Mutating a minibinder against a DUF2218 domain-containing protein

A phenylalanine in a loop, directly beside an arginine, was the most distinctive residue of the site on this target, a DUF2218 domain-containing protein from Pseudomonadota. The binder was a helical minibinder of 88 residues. All structures and outcomes described here were computed from a structural model and, though plausible, were not verified by measurement.

Target sequence: MTEQTPTPQKGNWSVNATAIIATESARRYLGQFVSHFAHKLPAAREADNSQGEVSFATGLCTLDADAQKLSIIVNAGSVEDLTRLKDVVDRHLLRFAFREDLQINWR

Starting binder sequence: PSDEEVKRIFREYLGVDLSEDEARFFRKIFNAAGGDADIIADNLEAILSYPPEEFRSVLKEYMPDVSEEEVEKVREQIEAAVRVLRAQ

A model of the two together, with the target as the first chain:
């Protein structure tokens, strides 16, 4: 008999989508996004806002920012949950970006 | 909301009588955030963190006639608004 305590692991989710958003304000948006959800969900970011993540009940959102783009991966356990997570990301980023019109293209 | 609704909110919650230009600035911020109090506060805090030159640029984009004296007044109004929004 094997005795092994199950260990939770990131990336157990079966479906994903990726968006790349061209913007010179990517680190600011990453910081705002992660900090916004950190009030109510497990979330973390690097101090320079180059990387961050938010753990939703239905999936995981990871963000990467450099001087020219914001890259986002959402992972979920179903297409329905993935669609809802993409909508959450869309609605929040568009509202944080009150000074510019972001183009969010999900793969 | 309308400029008049924004003026009413600031008078009622902050005891501040906004000018027409000030009301237009805050209306644009409130509308951009879709009325979500947490996002409004997040956006206002982001603006407060800008370097002084960028802060002035943002205000002039929304309030093209803003004076340097009014820039500082608006900073104080933003700080007060964030306090109220975060207390909810």
């Amino acid at each position: 008999m094997t005795e092994q305590t199950p260990t939770p692991q990131k990336g157990n989710w079966s479906v994903n989508a990726t968006a790349i958003i061209a913007t010179e304000s990517a680190r600011r948006y990453l910081g705002q996004f992660v900090s916004h959800f950190a009030h109510k969900l497990p979330a973390a970011r690097e101090a320079d806002n180059s990387q961050g993540e938010v753990s939703f009940a239905t999936g995981l959102c990871t963000l990467d920012a450099d001087a020219q783009k914001l890259s986002i991966i959402v992972n979920a356990g179903s297409v329905e949950d993935l669609t809802r997570l993409k909508d959450v990301v869309d609605r929040h980023l568009l509202r944080f970006a009150f000074r510019e019109d972001l183009q969010i293209n999900w793969r | 909301p309308s400029d008049e609704e924004v003026k009413r909110i600031f008078r009622e919650y902050l005891g501040v009588d906004l000018s027409e230009d000030e009301a237009r600035f805050f209306r644009k911020i409130f509308n951009a955030a879709g009325g979500d109090a947490d996002i409004i506060a997040d956006n206002l805090e982001a603006i407060l963190s800008y370097p002084p030159e960028e802060f002035r640029s943002v205000l002039k984009e929304y309030m093209p006639d803003v004076s340097e004296e009014e820039v500082e007044k608006v900073r104080e109004q933003i700080e007060a608004a964030v306090r109220v929004l975060r207390a909810q």

That phenylalanine, target F98, lay against binder I29 and A32 from helix 2 and N43 and I47 from helix 3. Helix 3 also met the target's helical residues Q32, H36, R95 and F96, while helix 4 and the preceding loop faced target R28 and R99. Each design was made from the best one so far, called the reference, and compared with it. The starting binder was the first reference.

A32S+D42E was predicted to bind more tightly and became the reference. In helix 2, serine rested against target F98 as alanine had. In helix 3, glutamate kept the aspartate's hydrogen bond to target H36 and also packed against that histidine. Its extra methylene may have supplied useful reach, although the two mutations were not tested separately.

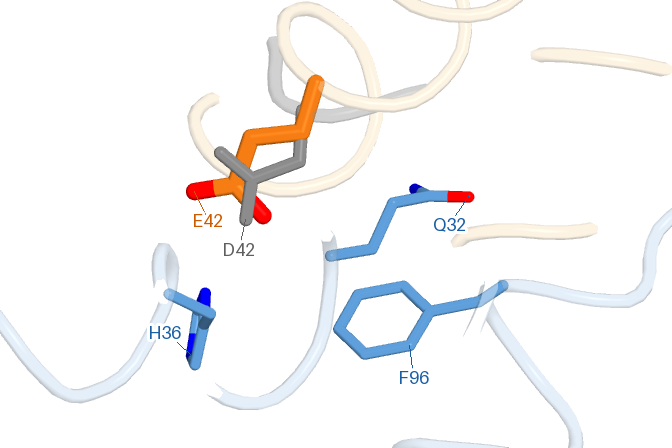
Binder D42E beside target Q32, H36 and F96, with the old side chain in gray, the new one in orange and target residues in blue. Each close-up shows one of several predicted models, with close polar atoms joined by dashes; only those that persist from model to model count as bonds in the text.

K28Y+I39Q was a far poorer predicted binder. K28 in helix 2 had only grazed target F98, whereas I39 in helix 3 had nestled against target H36, R95 and F96. The variant could not be placed reliably on the target, so its contacts were unknown. A polar amide probably suited that partly aromatic patch less than isoleucine, though the bulky tyrosine may also have interfered.

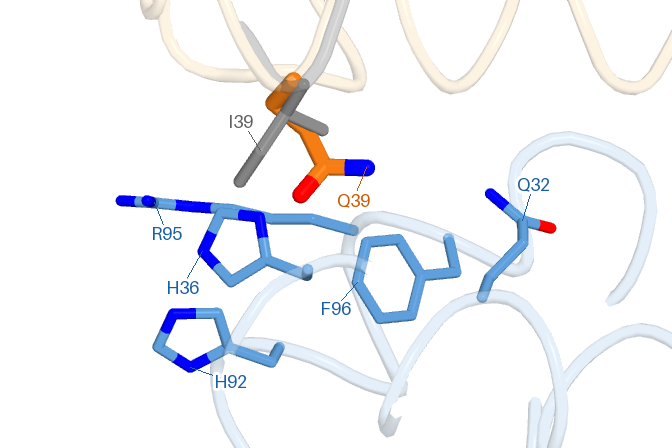
Binder I39Q overlaid on the reference pose, near target H36, R95 and F96.

For I39T+Y50L, the predicted effect was strongly negative. No dependable binding arrangement emerged. Threonine retained isoleucine's branching but offered less nonpolar surface to target H36, R95 and F96. Leucine removed the ring of binder Y50, a loop residue that had lain against target R28. Aromatic rings often pair well with arginine, so either loss could have mattered.

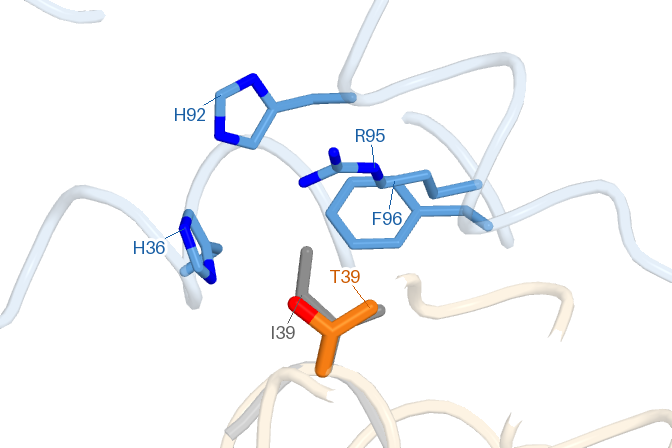
Binder I39T on the reference pose, with target H36, H92, R95 and F96.

Y50L+E54D was far inferior by the score, and its position on the target was uncertain. In the reference, E54 in helix 4 formed salt bridges to target R28 and R99, while binder Y50 also touched R28. Aspartate preserved the charge but shortened the reach, so the pair may have disturbed both partners of the same arginine.

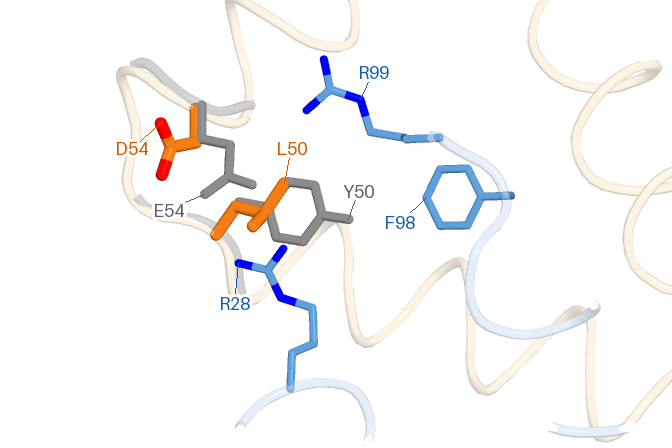
Binder Y50L+E54D on the reference pose, with target R28, F98 and R99.

I29V+E42D+N43Q was predicted to weaken binding greatly. Binder I29 had touched target F98, and E42 had engaged target H36. Binder N43 had hydrogen-bonded to target Q32 and the backbone of R95 while also contacting F98. The variant gave no trustworthy complex. Since the starting binder had accommodated D42, the smaller valine and the longer glutamine were likelier causes.

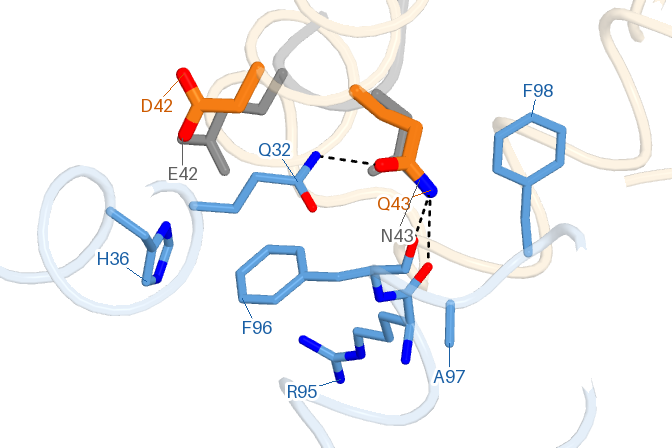
Binder N43Q+E42D near target Q32, H36, R95 and F98.

S32F+Y50L was predicted to bind much more weakly, with no well-defined placement. The small binder S32 had sat against target F98, where a phenylalanine might have stacked but might also have crowded the interface. The design also gave up the tyrosine beside target R28, so the drop could not be assigned to S32F alone.

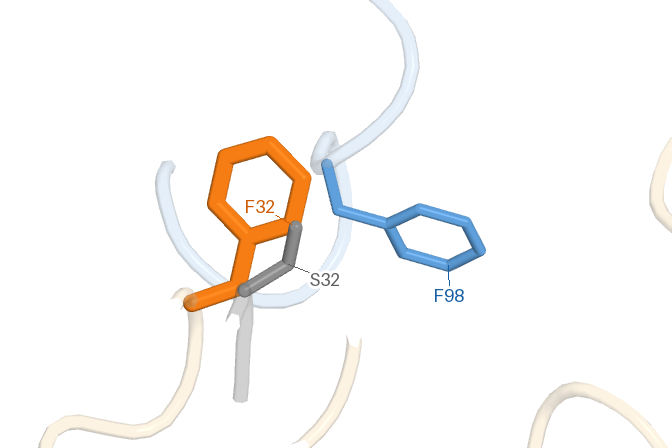
Binder S32F next to target F98.

The predicted effect of I39N+E42S+Y50F was also strongly negative. Asparagine put a polar group where isoleucine had met target H36, R95 and F96, and serine was probably too short to reproduce glutamate's hydrogen bond to H36. Phenylalanine retained the ring that had faced target R28, lacking only the hydroxyl. Without a reliable complex or a single mutant, the value of that hydroxyl remained unknown.

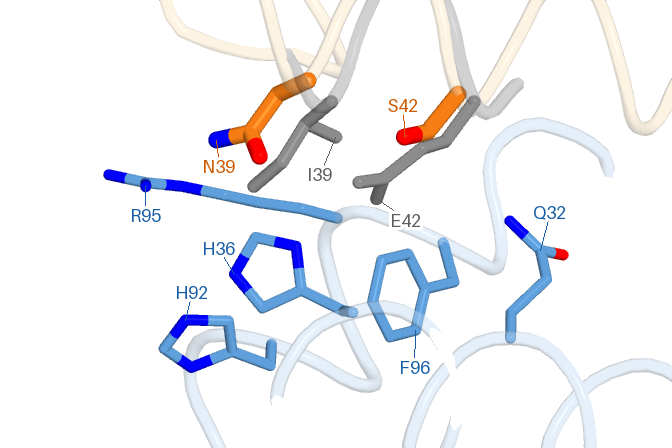
Binder I39N+E42S overlaid on the reference pose, near target H36, R95 and F96.

F55Y+V58L was superior by the score and was carried forward alongside A32S+D42E. Both positions were in helix 4. Valine had contacted target R99, and the longer leucine reached both F98 and R99, plausibly filling space against the target loop. Neither residue at binder position 55 made lasting contact with the target, but an effect of tyrosine within the binder could not be excluded.

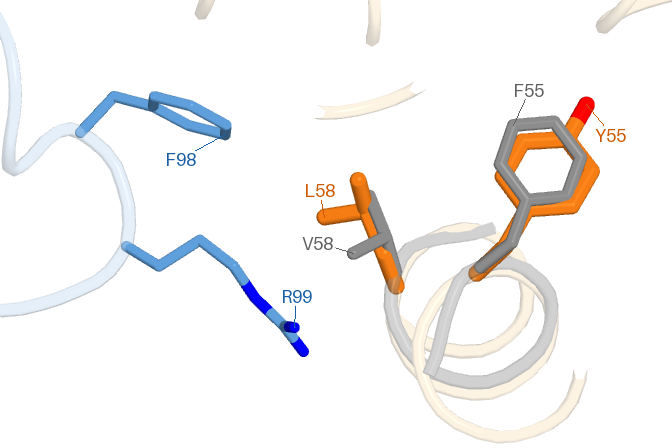
Binder V58L+F55Y with target F98 and R99.

K28Q+I29L+I47L gave a much poorer predicted binder. Both isoleucines had pressed against target F98, with binder K28 at the fringe, and the new contacts could not be established. Leucine matches isoleucine in size and is similarly hydrophobic, but branches differently. The result suggested that shape mattered around F98, although losing the lysine may have contributed.

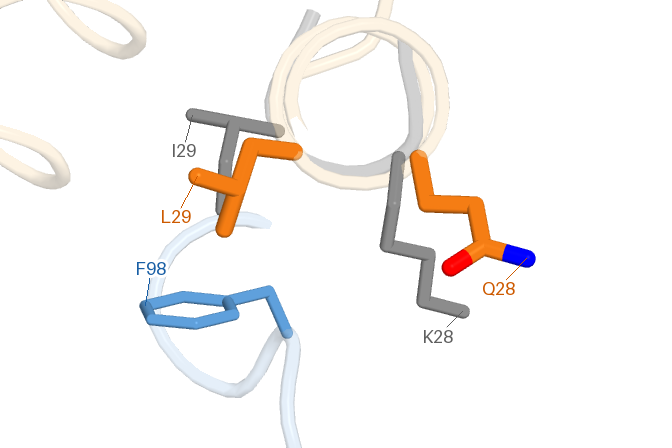
Binder K28Q+I29L on the reference pose, beside target F98.

With K28R+N43Q, binding was predicted to be far weaker, and the model found no convincing fit. Arginine conserved the charge at a position that had scarcely met target F98. Glutamine conserved the amide but moved it outward by one carbon, which could have spoiled the hydrogen bonds to target Q32 and the R95 backbone. That seemed the likelier explanation, though it was not isolated.

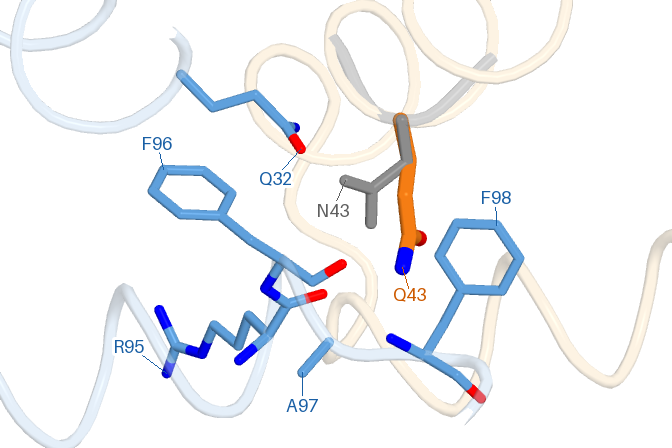
Binder N43Q on the reference pose, with target Q32, R95 and F98.

By the score, I39Y+N43E was far inferior. Its interface was left unresolved. Tyrosine may have been too large for isoleucine's place against target H36, R95 and F96. Charged glutamate, unlike asparagine, has no side-chain hydrogen to donate, so it probably could not replace both of the bonds to target Q32 and the R95 backbone.

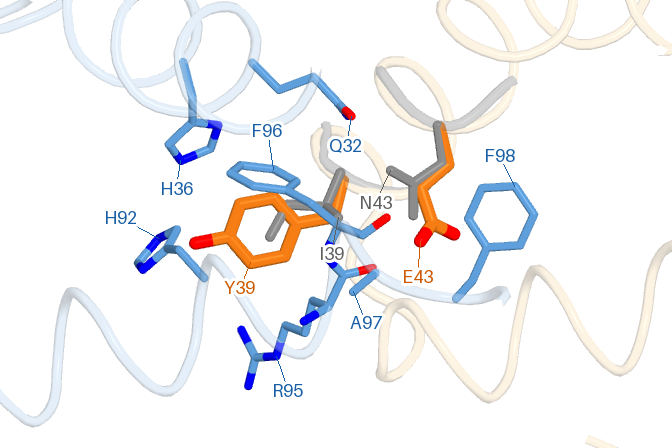
Binder N43E+I39Y overlaid on the reference pose, near target Q32, H36, R95, F96 and F98.

A33M+E42Q+E61D was predicted to weaken binding sharply and yielded no credible arrangement. A33 in helix 2 had brushed target R95, E42 had hydrogen-bonded to target H36, and E61 in helix 4 had formed a salt bridge with target R99. Added bulk at the first position, lost charge at the second and shorter reach at the third were all possible causes.

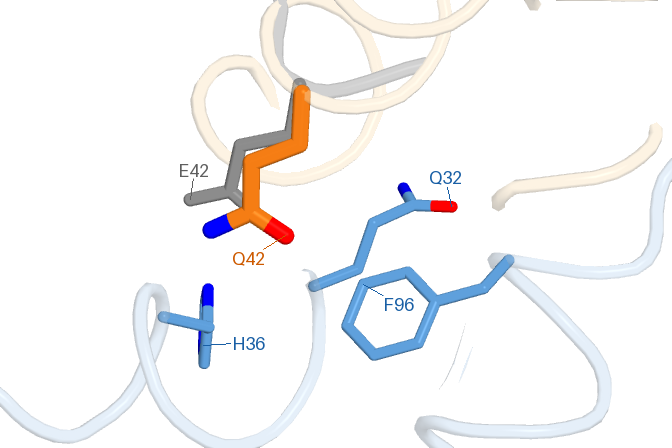
Binder E42Q on the reference pose, with target Q32, H36 and F96.

I29L+A46L+E54Q had a large negative predicted effect, leaving the binder's placement in doubt. The mutations reshaped a contact with target F98 and enlarged a helix 3 alanine that had lightly touched target R28 and Q32. They also neutralized the glutamate bridging target R28 and R99. Glutamine cannot form salt bridges, which plausibly accounted for part of the loss.

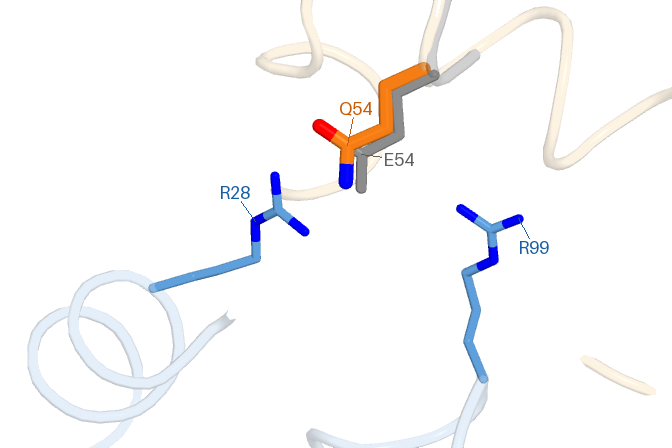
Binder E54Q on the reference pose, with target R28 and R99.

A37P+D38E left predicted binding about unchanged and was not carried forward. Position 37 in helix 3 had no persistent target contact as either alanine or proline. Binder D38 had just reached target H36, and the longer glutamate packed against it. The fuller contact brought no net gain in this pairing.

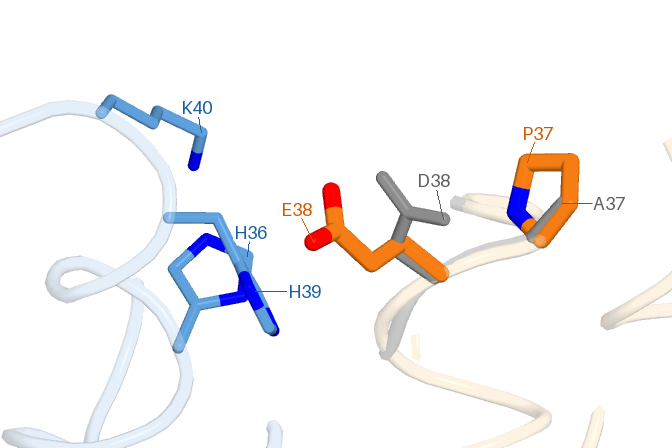
Binder D38E+A37P near target H36, H39 and K40.

D3L+F25L+K73R was a better predicted binder and became the reference. These positions, in helices 1, 2 and 5 respectively, made no sustained contact with the target before or after mutation. Elsewhere, binder S57 in helix 4 gained a hydrogen bond to target R99. A small adjustment in helix packing might have allowed this, but the contacts did not reveal how or through which mutation.

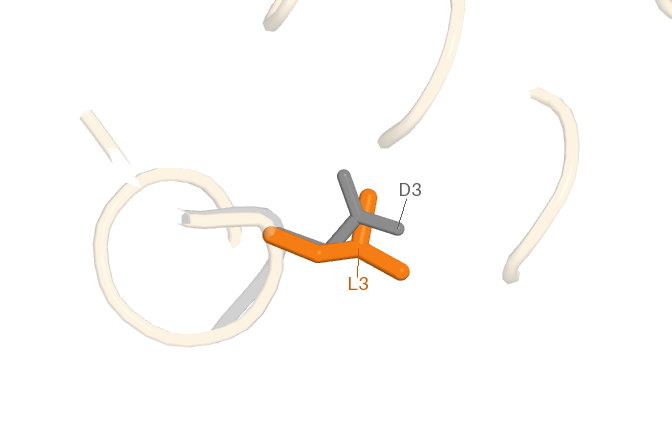
Binder D3L, with no target residue close enough to be drawn.

A33L+L58K was predicted to bind far more weakly, and no reliable complex was obtained. Leucine added bulk where alanine had skimmed target R95. Lysine put a positive charge where binder L58 had leaned on target R99, so repulsion and lost nonpolar packing were reasonable explanations, as was crowding at position 33.

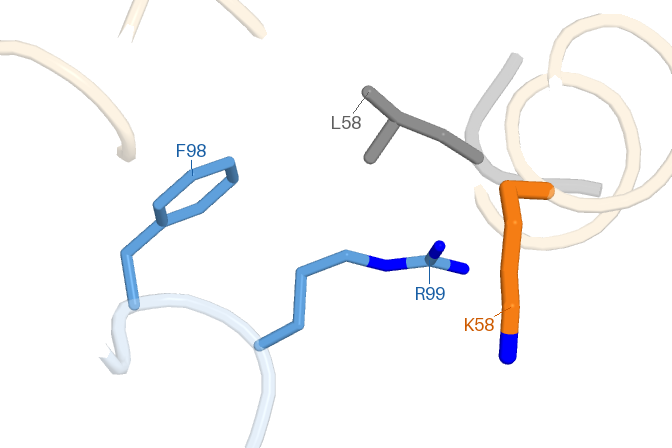
Binder L58K overlaid on the reference pose, beside target F98 and R99.

I39N+S57T came out far inferior by the score, with no clear position on the target. Asparagine again replaced the hydrophobic side chain that had met target H36, R95 and F96. Threonine retained the hydroxyl of a serine that had hydrogen-bonded to target R99, but added a methyl group. The change at position 39 looked more disruptive, although either could have been responsible.

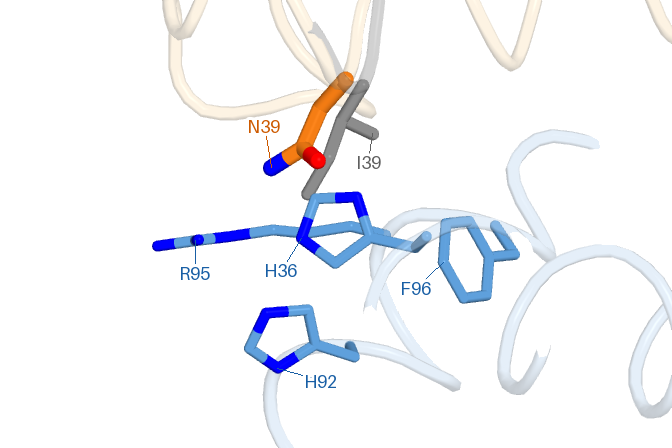
Binder I39N on the reference pose, with target H36, H92, R95 and F96.

The best design overall carried D3L+F25L+A32S+D42E+F55Y+V58L+K73R. It was a far better predicted binder than the starting design, and its interface was modelled with confidence.

Final binder sequence: PSLEEVKRIFREYLGVDLSEDEARLFRKIFNSAGGDADIIAENLEAILSYPPEEYRSLLKEYMPDVSEEEVERVREQIEAAVRVLRAQ

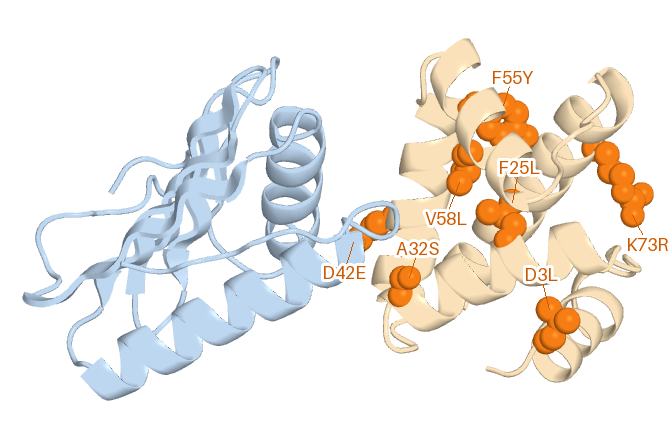
The whole final complex, with the target in pale blue, the binder in pale orange and side chains that differ from the start as orange spheres.

The predictions favored a close fit around target F98, supplied by binder I29, I47, N43 and a small residue at position 32. Along helix 3, they favored isoleucine at 39 against target H36, R95 and F96, glutamate at 42 for target H36, and asparagine's short amide at 43 for target Q32 and the R95 backbone. Target R28 and R99 were best matched by the aromatic ring of binder Y50 and the long acidic side chain of E54. Target R99 also took a salt bridge from binder E61, a hydrogen bond from S57 and nonpolar packing from L58.

The predictions disfavored designs with polar or bulky replacements for binder I39, longer side chains at 43, leucine at 50, or reshaped isoleucines around target F98. The same held for shortening or neutralizing the interface glutamates, adding bulk at 32, 33 or 46, and placing lysine at 58. Because every mutation was tested together with others, these preferences were inferences from combinations rather than separately established effects.